# Antibody Fv design against the GapA-binding peptide SR1P

Target, SR1P from Bacillaceae: MEANKKWLSIPKEIRSELINNVFCRNCSDVVAIESFTIEDNQFGIVLKGKCQQCGHAVARVIESE

Starting Fv, with the heavy chain (HC) and light chain (LC) each numbered sequentially: VH: QITLKESGPTLVKPTQTLTLTCTFSGFSLTDIMMHLSWIRQPPGKALEWLALIMDDGEKYNNPSLKSRLTVTKDTSKNQVVLTMTNMDPVDTATYYCARNLNVTGFDYWGQGTLVTVSS VL: DIQMTQSPSSLSTSVGDRVTITCRASQGIGKYLAWYQQKPGKAPKLLIYEAFILRSGVASRFSGSGSGTDFTFTISSLQPEDVATYFCQQFDNMLWTFGQGTKLEIK

Predicted structure:
Amino acid sequence: MEANKKWLSIPKEIRSELINNVFCRNCSDVVAIESFTIEDNQFGIVLKGKCQQCGHAVARVIESE
Amino acid sequence: QITLKESGPTLVKPTQTLTLTCTFSGFSLTDIMMHLSWIRQPPGKALEWLALIMDDGEKYNNPSLKSRLTVTKDTSKNQVVLTMTNMDPVDTATYYCARNLNVTGFDYWGQGTLVTVSS
Amino acid sequence: DIQMTQSPSSLSTSVGDRVTITCRASQGIGKYLAWYQQKPGKAPKLLIYEAFILRSGVASRFSGSGSGTDFTFTISSLQPEDVATYFCQQFDNMLWTFGQGTKLEIK
Repeated sequence: MEANKKWLSIPKEIRSELINNVFCRNCSDVVAIESFTIEDNQFGIVLKGKCQQCGHAVARVIESE
Repeated sequence: QITLKESGPTLVKPTQTLTLTCTFSGFSLTDIMMHLSWIRQPPGKALEWLALIMDDGEKYNNPSLKSRLTVTKDTSKNQVVLTMTNMDPVDTATYYCARNLNVTGFDYWGQGTLVTVSS
Repeated sequence: DIQMTQSPSSLSTSVGDRVTITCRASQGIGKYLAWYQQKPGKAPKLLIYEAFILRSGVASRFSGSGSGTDFTFTISSLQPEDVATYFCQQFDNMLWTFGQGTKLEIK
């Protein structure tokens, strides 16, 4: 899938930082994202998953270019 | 093309209320994780974050200014309004609106508007 | 509040030189730090986020490193267009604070 290819093209060290730097509105804090999917959008890709601490939905946009 | 622009008065008297409008294009405040913030910079000094309004309408204010700040948005007009009460000469600064992506930083800024608070 | 202290406050150097600017946080902030460039009369420009991740479209001569309390911003080979004030910003909590800036000039 196009979104997965974009994600995997990001160096592993950077991918690790991105999944550990996601804002959770319920915790009002930066958390790790888990059980996430990768979607295309007009700005790049979006990680959508759950807050590791509380399980609420979280997302992170990764803009292309 | 993402752009933001601040508008409002450039001169305000002490004790008056400042109202600034940010008009933006190239994104919507309903786009996921795209938020808008107000930030100011007194002449020759560090930037100071004032407030954030999120894509779902949640608001966060700098605690040191909390009771003085109100932020509202009009998604249909792509506008965000800052209201700051009881202005004082120490509030003289350039005021910026900026897009906040992912609650991590400010990736697009307006040109800023200098607001002078003087008798 | 998390205080961000930059060093040096100003720097004058030559085209082609390596530039190093440091930022120290008053408490550990992980890698939750951004670097900005601001030219006179202009708005800040985000260069680096999460301490070391270069924003798309930013020249590869810019880099960042560090974690915890000590962070470094580097320009590998200074160009004339890099004359600006550079500052850091922590985003570890929702009370975001900025460093006071480092003014970079070419001698």

All structures and outcomes here are computed predictions, and none has been tested by experiment.

## The Arg25 loop and the Asn21/Val30 patch of the target

The first candidate, HC D55L with LC Y32F, is a far poorer predicted binder than the starting design. HC Asp55 forms a salt bridge with target Arg25, which leucine cannot make. LC Tyr32 rests against target Asn21 and Val30, and phenylalanine keeps its ring but drops the hydroxyl. The variant cannot be placed reliably on the target, so the lost charge is only a plausible cause.

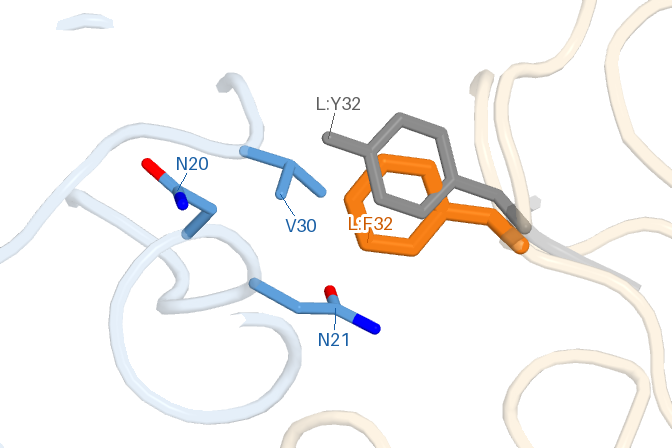
LC Y32F overlaid on the earlier pose, with the old side chain gray, the new one orange, and target Asn20, Asn21 and Val30 blue. These views use one predicted model apiece and draw its polar contacts as dashes; some don't hold up in repeat predictions, and the text doesn't count them.

HC D56N is predicted to impair binding severely. HC Asp56 also pairs with target Arg25, and asparagine has nearly the same shape without the charge. No dependable binding mode emerges, but so large an effect from so small a substitution suggests that the negative charge matters.

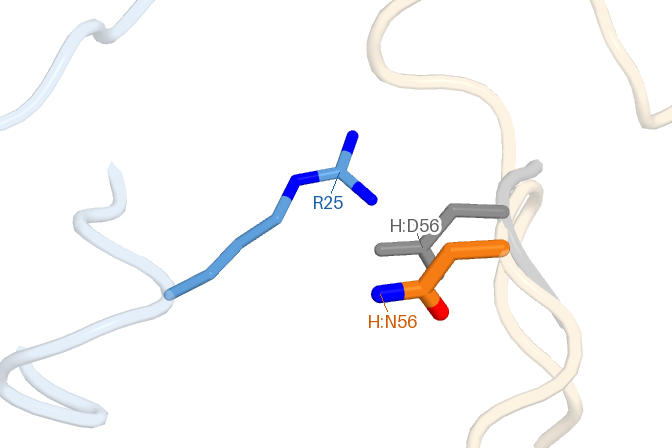
HC D56N overlaid on the earlier pose, beside target Arg25.

HC M33N/L101P with LC Y32G is computed to be strongly unfavorable. In the starting design, HC Met33 touches target Ala59, and HC Leu101 lies against target Val61 and Glu63. Asparagine makes a nonpolar contact polar, proline constrains the CDR-H3 backbone, and glycine removes the LC side chain facing target Asn21 and Val30. The new complex is too uncertain to show which matters most.

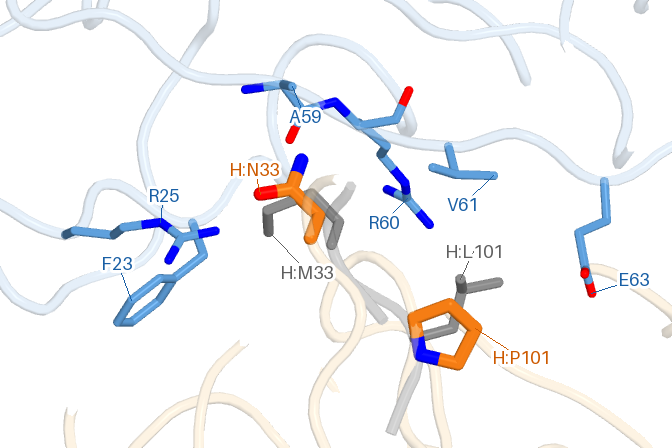
HC M33N/L101P overlaid on the earlier pose, near target Phe23, Ala59, Val61 and Glu63.

LC Y32T is predicted to improve binding and gives the new working design. Threonine keeps the contact with target Val30 but lacks the one tyrosine makes with target Asn21. The aromatic ring is evidently dispensable, and a compact, branched side chain may fit this patch more comfortably.

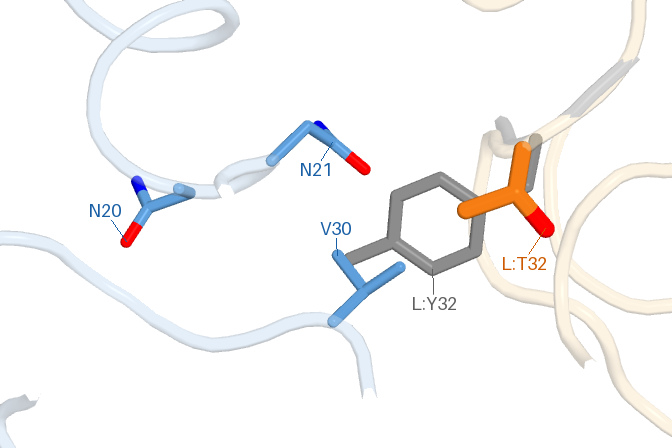
LC Y32T with target Asn20, Asn21 and Val30.

## The target's Phe43 loop and strand surfaces

For HC D31N/R99W, the predicted effect is strongly negative. HC Asp31 lies against target Phe43, and HC Arg99 forms a salt bridge with target Glu63. Both charges disappear, and a bulky ring enters the base of CDR-H3. The resulting pose is unreliable, and either substitution could be responsible.

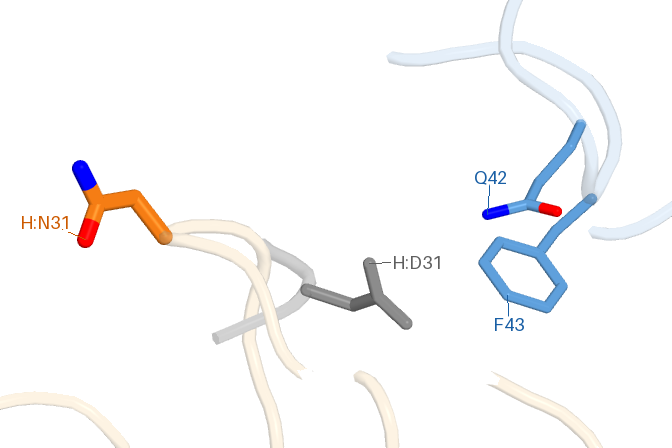
HC D31N overlaid on the earlier pose, next to target Gln42 and Phe43.

HC I32W with LC Y49F is a much poorer predicted binder than the working design. HC Ile32 sits on target Val46 and Ala59, whereas tryptophan meets target Lys48 and Ala59. The LC framework tyrosine only grazes target Arg60, and phenylalanine is similarly peripheral, brushing target Leu18 and Arg60. Tryptophan may be too large for the small nonpolar patch, although its effect is not isolated.

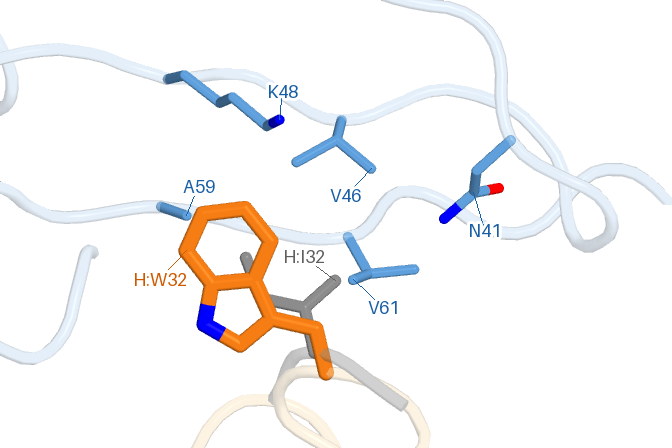
HC I32W among target Asn41, Val46, Lys48, Ala59 and Val61.

HC D56W/N102E with LC D92K is computed to be unfavorable. HC Trp56 loses the salt bridge to target Arg25 and hardly reaches that residue. HC Asn102 lies on target Arg60 and Val61 and hydrogen-bonds to the latter's backbone; glutamate instead contacts target Phe23 and pairs with target Arg25. LC Lys92 gains a salt bridge to target Asp29, where aspartate has no lasting contact. Neighboring contacts shift as well, and the new ion pairs apparently do not make up for what is lost.

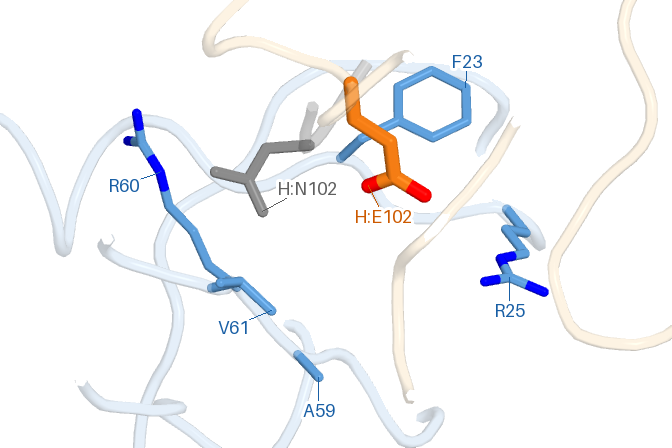
HC N102E with target Phe23, Arg25, Arg60 and Val61.

LC N93R is predicted to impair binding greatly. Neither the asparagine nor the arginine holds a contact with the target in this setting. The only contact lost is elsewhere, between LC Ile53 and target Glu17, and it does not readily explain so large a drop.

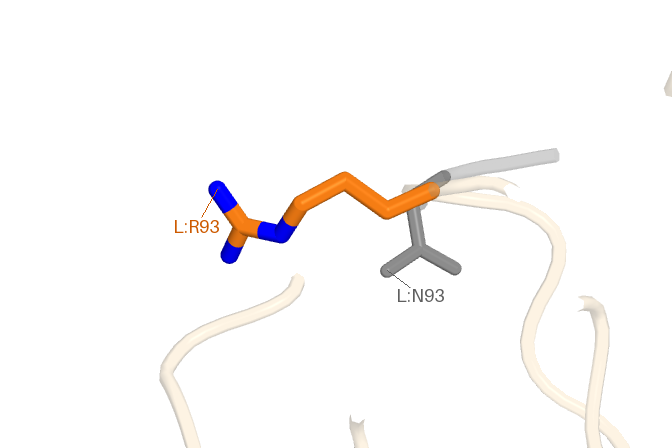
LC N93R, with no target residue near enough to be drawn.

The predicted effect of HC L101R with LC K31H is large and negative. HC Leu101 covers target Val61 and Glu63, while LC Lys31 lies against target Glu17. Arginine could in principle pair with target Glu63, but it also puts a charge beside a valine, and histidine is shorter than lysine and mostly neutral. The pose is too doubtful to confirm either cost.

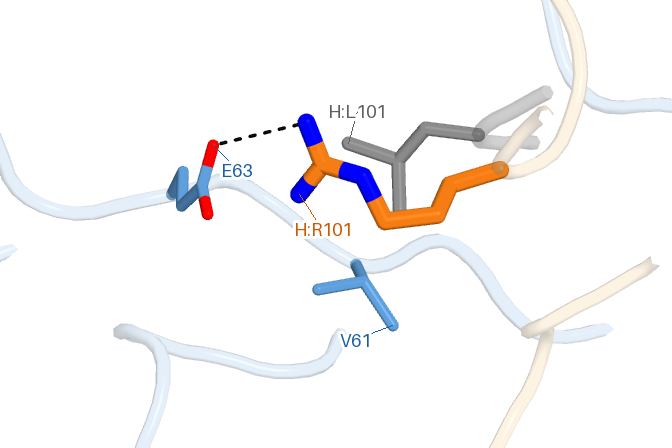
HC L101R with target Val61 and Glu63.

HC I32L/E58R is computed to be favorable, and both substitutions join LC Y32T in the working design. HC Leu32 keeps the contact with target Ala59 but gives up target Val46. HC Glu58 has no stable target contact, whereas arginine lies along target Arg25 and hydrogen-bonds to its backbone. That added reach is a reasonable explanation, though neither substitution is tested alone. Like-charged residues can evidently make contact when the hydrogen bond goes to the main chain.

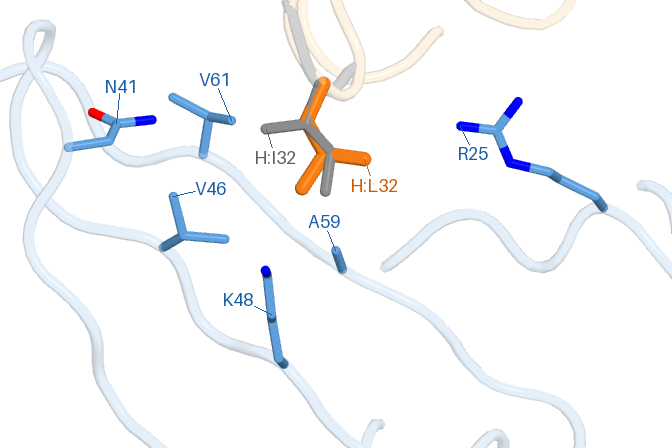
HC I32L with nearby target residues, including Val46, Lys48 and Ala59.

HC L101D with LC T32G is a far poorer predicted binder. Aspartate replaces the leucine on target Val61 and Glu63, likely bringing an acid close to another acid. Glycine removes the side chain that touches target Val30. No trustworthy pose results. Proline, arginine and aspartate at HC 101 have each accompanied a large loss, suggesting a need for leucine-like packing, but always alongside other substitutions.

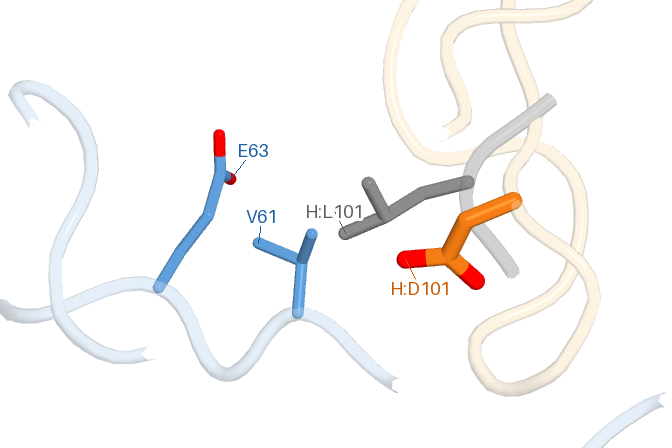
HC L101D overlaid on the earlier pose, beside target Val61 and Glu63.

## CDR-L3 and target Asp29

LC D92R leaves predicted binding about the same and is not kept. Aspartate has no lasting target contact here, while arginine forms a salt bridge with target Asp29. An ion pair may gain little overall when both partners must shed water and a long side chain must be held still.

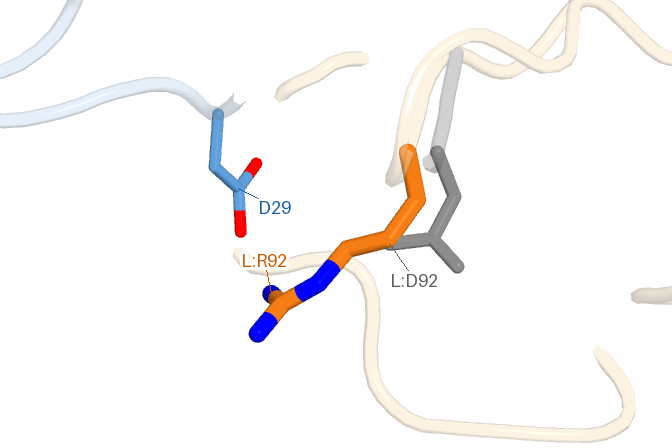
LC D92R with target Asp29.

HC G105I with LC D92R/N93R is a better predicted binder, and all three substitutions enter the working design. None of the replaced residues holds a target contact. Now both arginines lie against target Asp29 and form salt bridges with it, and LC Arg93 adds a hydrogen bond from its own backbone. HC Ile105 makes no consistent target contact, so any contribution is presumably indirect. Among other shifts, LC Thr32 gains a hydrogen bond to target Asn21, while LC Lys31 loses a salt bridge to target Glu17.

Alone, LC D92R is computed to be neutral, and LC N93R strongly unfavorable in an earlier working design. Their value therefore seems to depend on each other or on the HC substitutions.

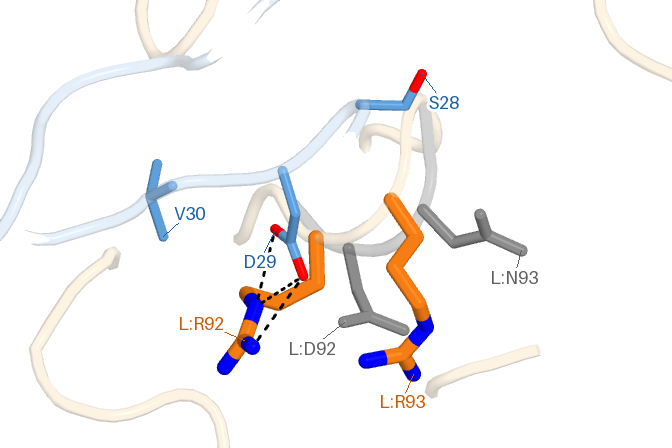
LC D92R/N93R with target Ser28, Asp29 and Val30.

## The target's helix and Val61 backbone

LC F52Y is computed to be roughly neutral, so the working design keeps phenylalanine. LC Phe52 spans target Glu13, Ile14 and Glu17 on the helix. Tyrosine hydrogen-bonds to the backbone of target Glu13 but packs only against target Glu17. LC Thr32 and Ile53 also lose packing with target Asn21 and Leu18, respectively. The new bond and the lost packing appear to cancel.

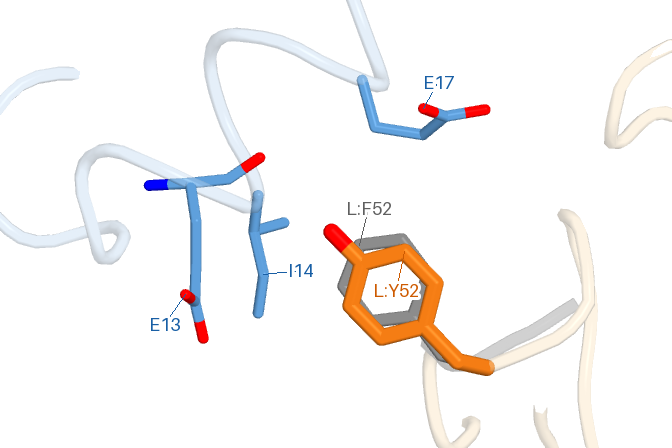
LC F52Y with target Glu13, Ile14 and Glu17.

HC N102W is predicted to impair binding sharply. Like asparagine, tryptophan lies on target Arg60 and Val61 and keeps the backbone hydrogen bond. The losses appear in CDR-H1, where HC Phe27 and Asp31 leave target Phe43 and HC Leu32 leaves target Ala59. HC Met33 and Met54 gain contacts with target Val61 and Arg25, respectively. The larger ring may shift the target enough to disturb another loop while preserving its own contacts.

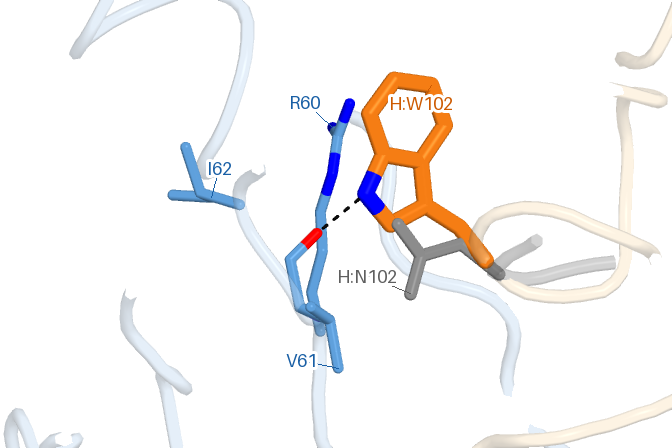
HC N102W with target Arg60, Val61 and Ile62.

## The interface as a whole

The best design carries HC I32L/E58R/G105I and LC Y32T/D92R/N93R. It is a far better predicted binder than the start, and its interface is modelled with confidence.

Final sequence: VH: QITLKESGPTLVKPTQTLTLTCTFSGFSLTDLMMHLSWIRQPPGKALEWLALIMDDGRKYNNPSLKSRLTVTKDTSKNQVVLTMTNMDPVDTATYYCARNLNVTIFDYWGQGTLVTVSS VL: DIQMTQSPSSLSTSVGDRVTITCRASQGIGKTLAWYQQKPGKAPKLLIYEAFILRSGVASRFSGSGSGTDFTFTISSLQPEDVATYFCQQFRRMLWTFGQGTKLEIK

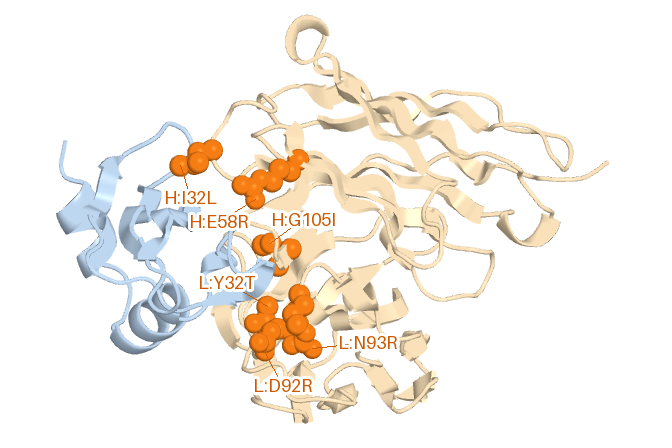
The final complex, with the target pale blue, the binder pale orange, and side chains that differ from the start as orange spheres.

The predictions favor moderately sized side chains over the target's strands: HC Leu32 and Met33 on target Ala59, HC Leu101 on target Val61, and HC Asn102 bonded to that valine's backbone. HC Phe27, Asp31 and Met34 surround target Phe43, while HC Met33 and Val103 and LC Phe91 and Met94 cover target Phe23. LC Phe52 and Ile53 provide nonpolar packing on the helix, and a small threonine is preferred to tyrosine at LC 32, beside target Asn21.

They also favor clusters of complementary charge. Target Arg25 is met by acids at HC 55 and 56, with HC Arg58 reaching its backbone, and target Asp29 by arginines at LC 92 and 93. LC Glu50 and Arg55 pair with target Arg60 and Glu63, respectively.

The clearest things to avoid, judging from single substitutions, are neutralizing HC Asp56, placing tryptophan at HC 102, and adding LC Arg93 by itself. Combined substitutions also argue, less directly, against charge or proline at HC 101, tryptophan at HC 32 or 99, and glycine at LC 32. An extra salt bridge or hydrogen bond does not by itself ensure better predicted binding.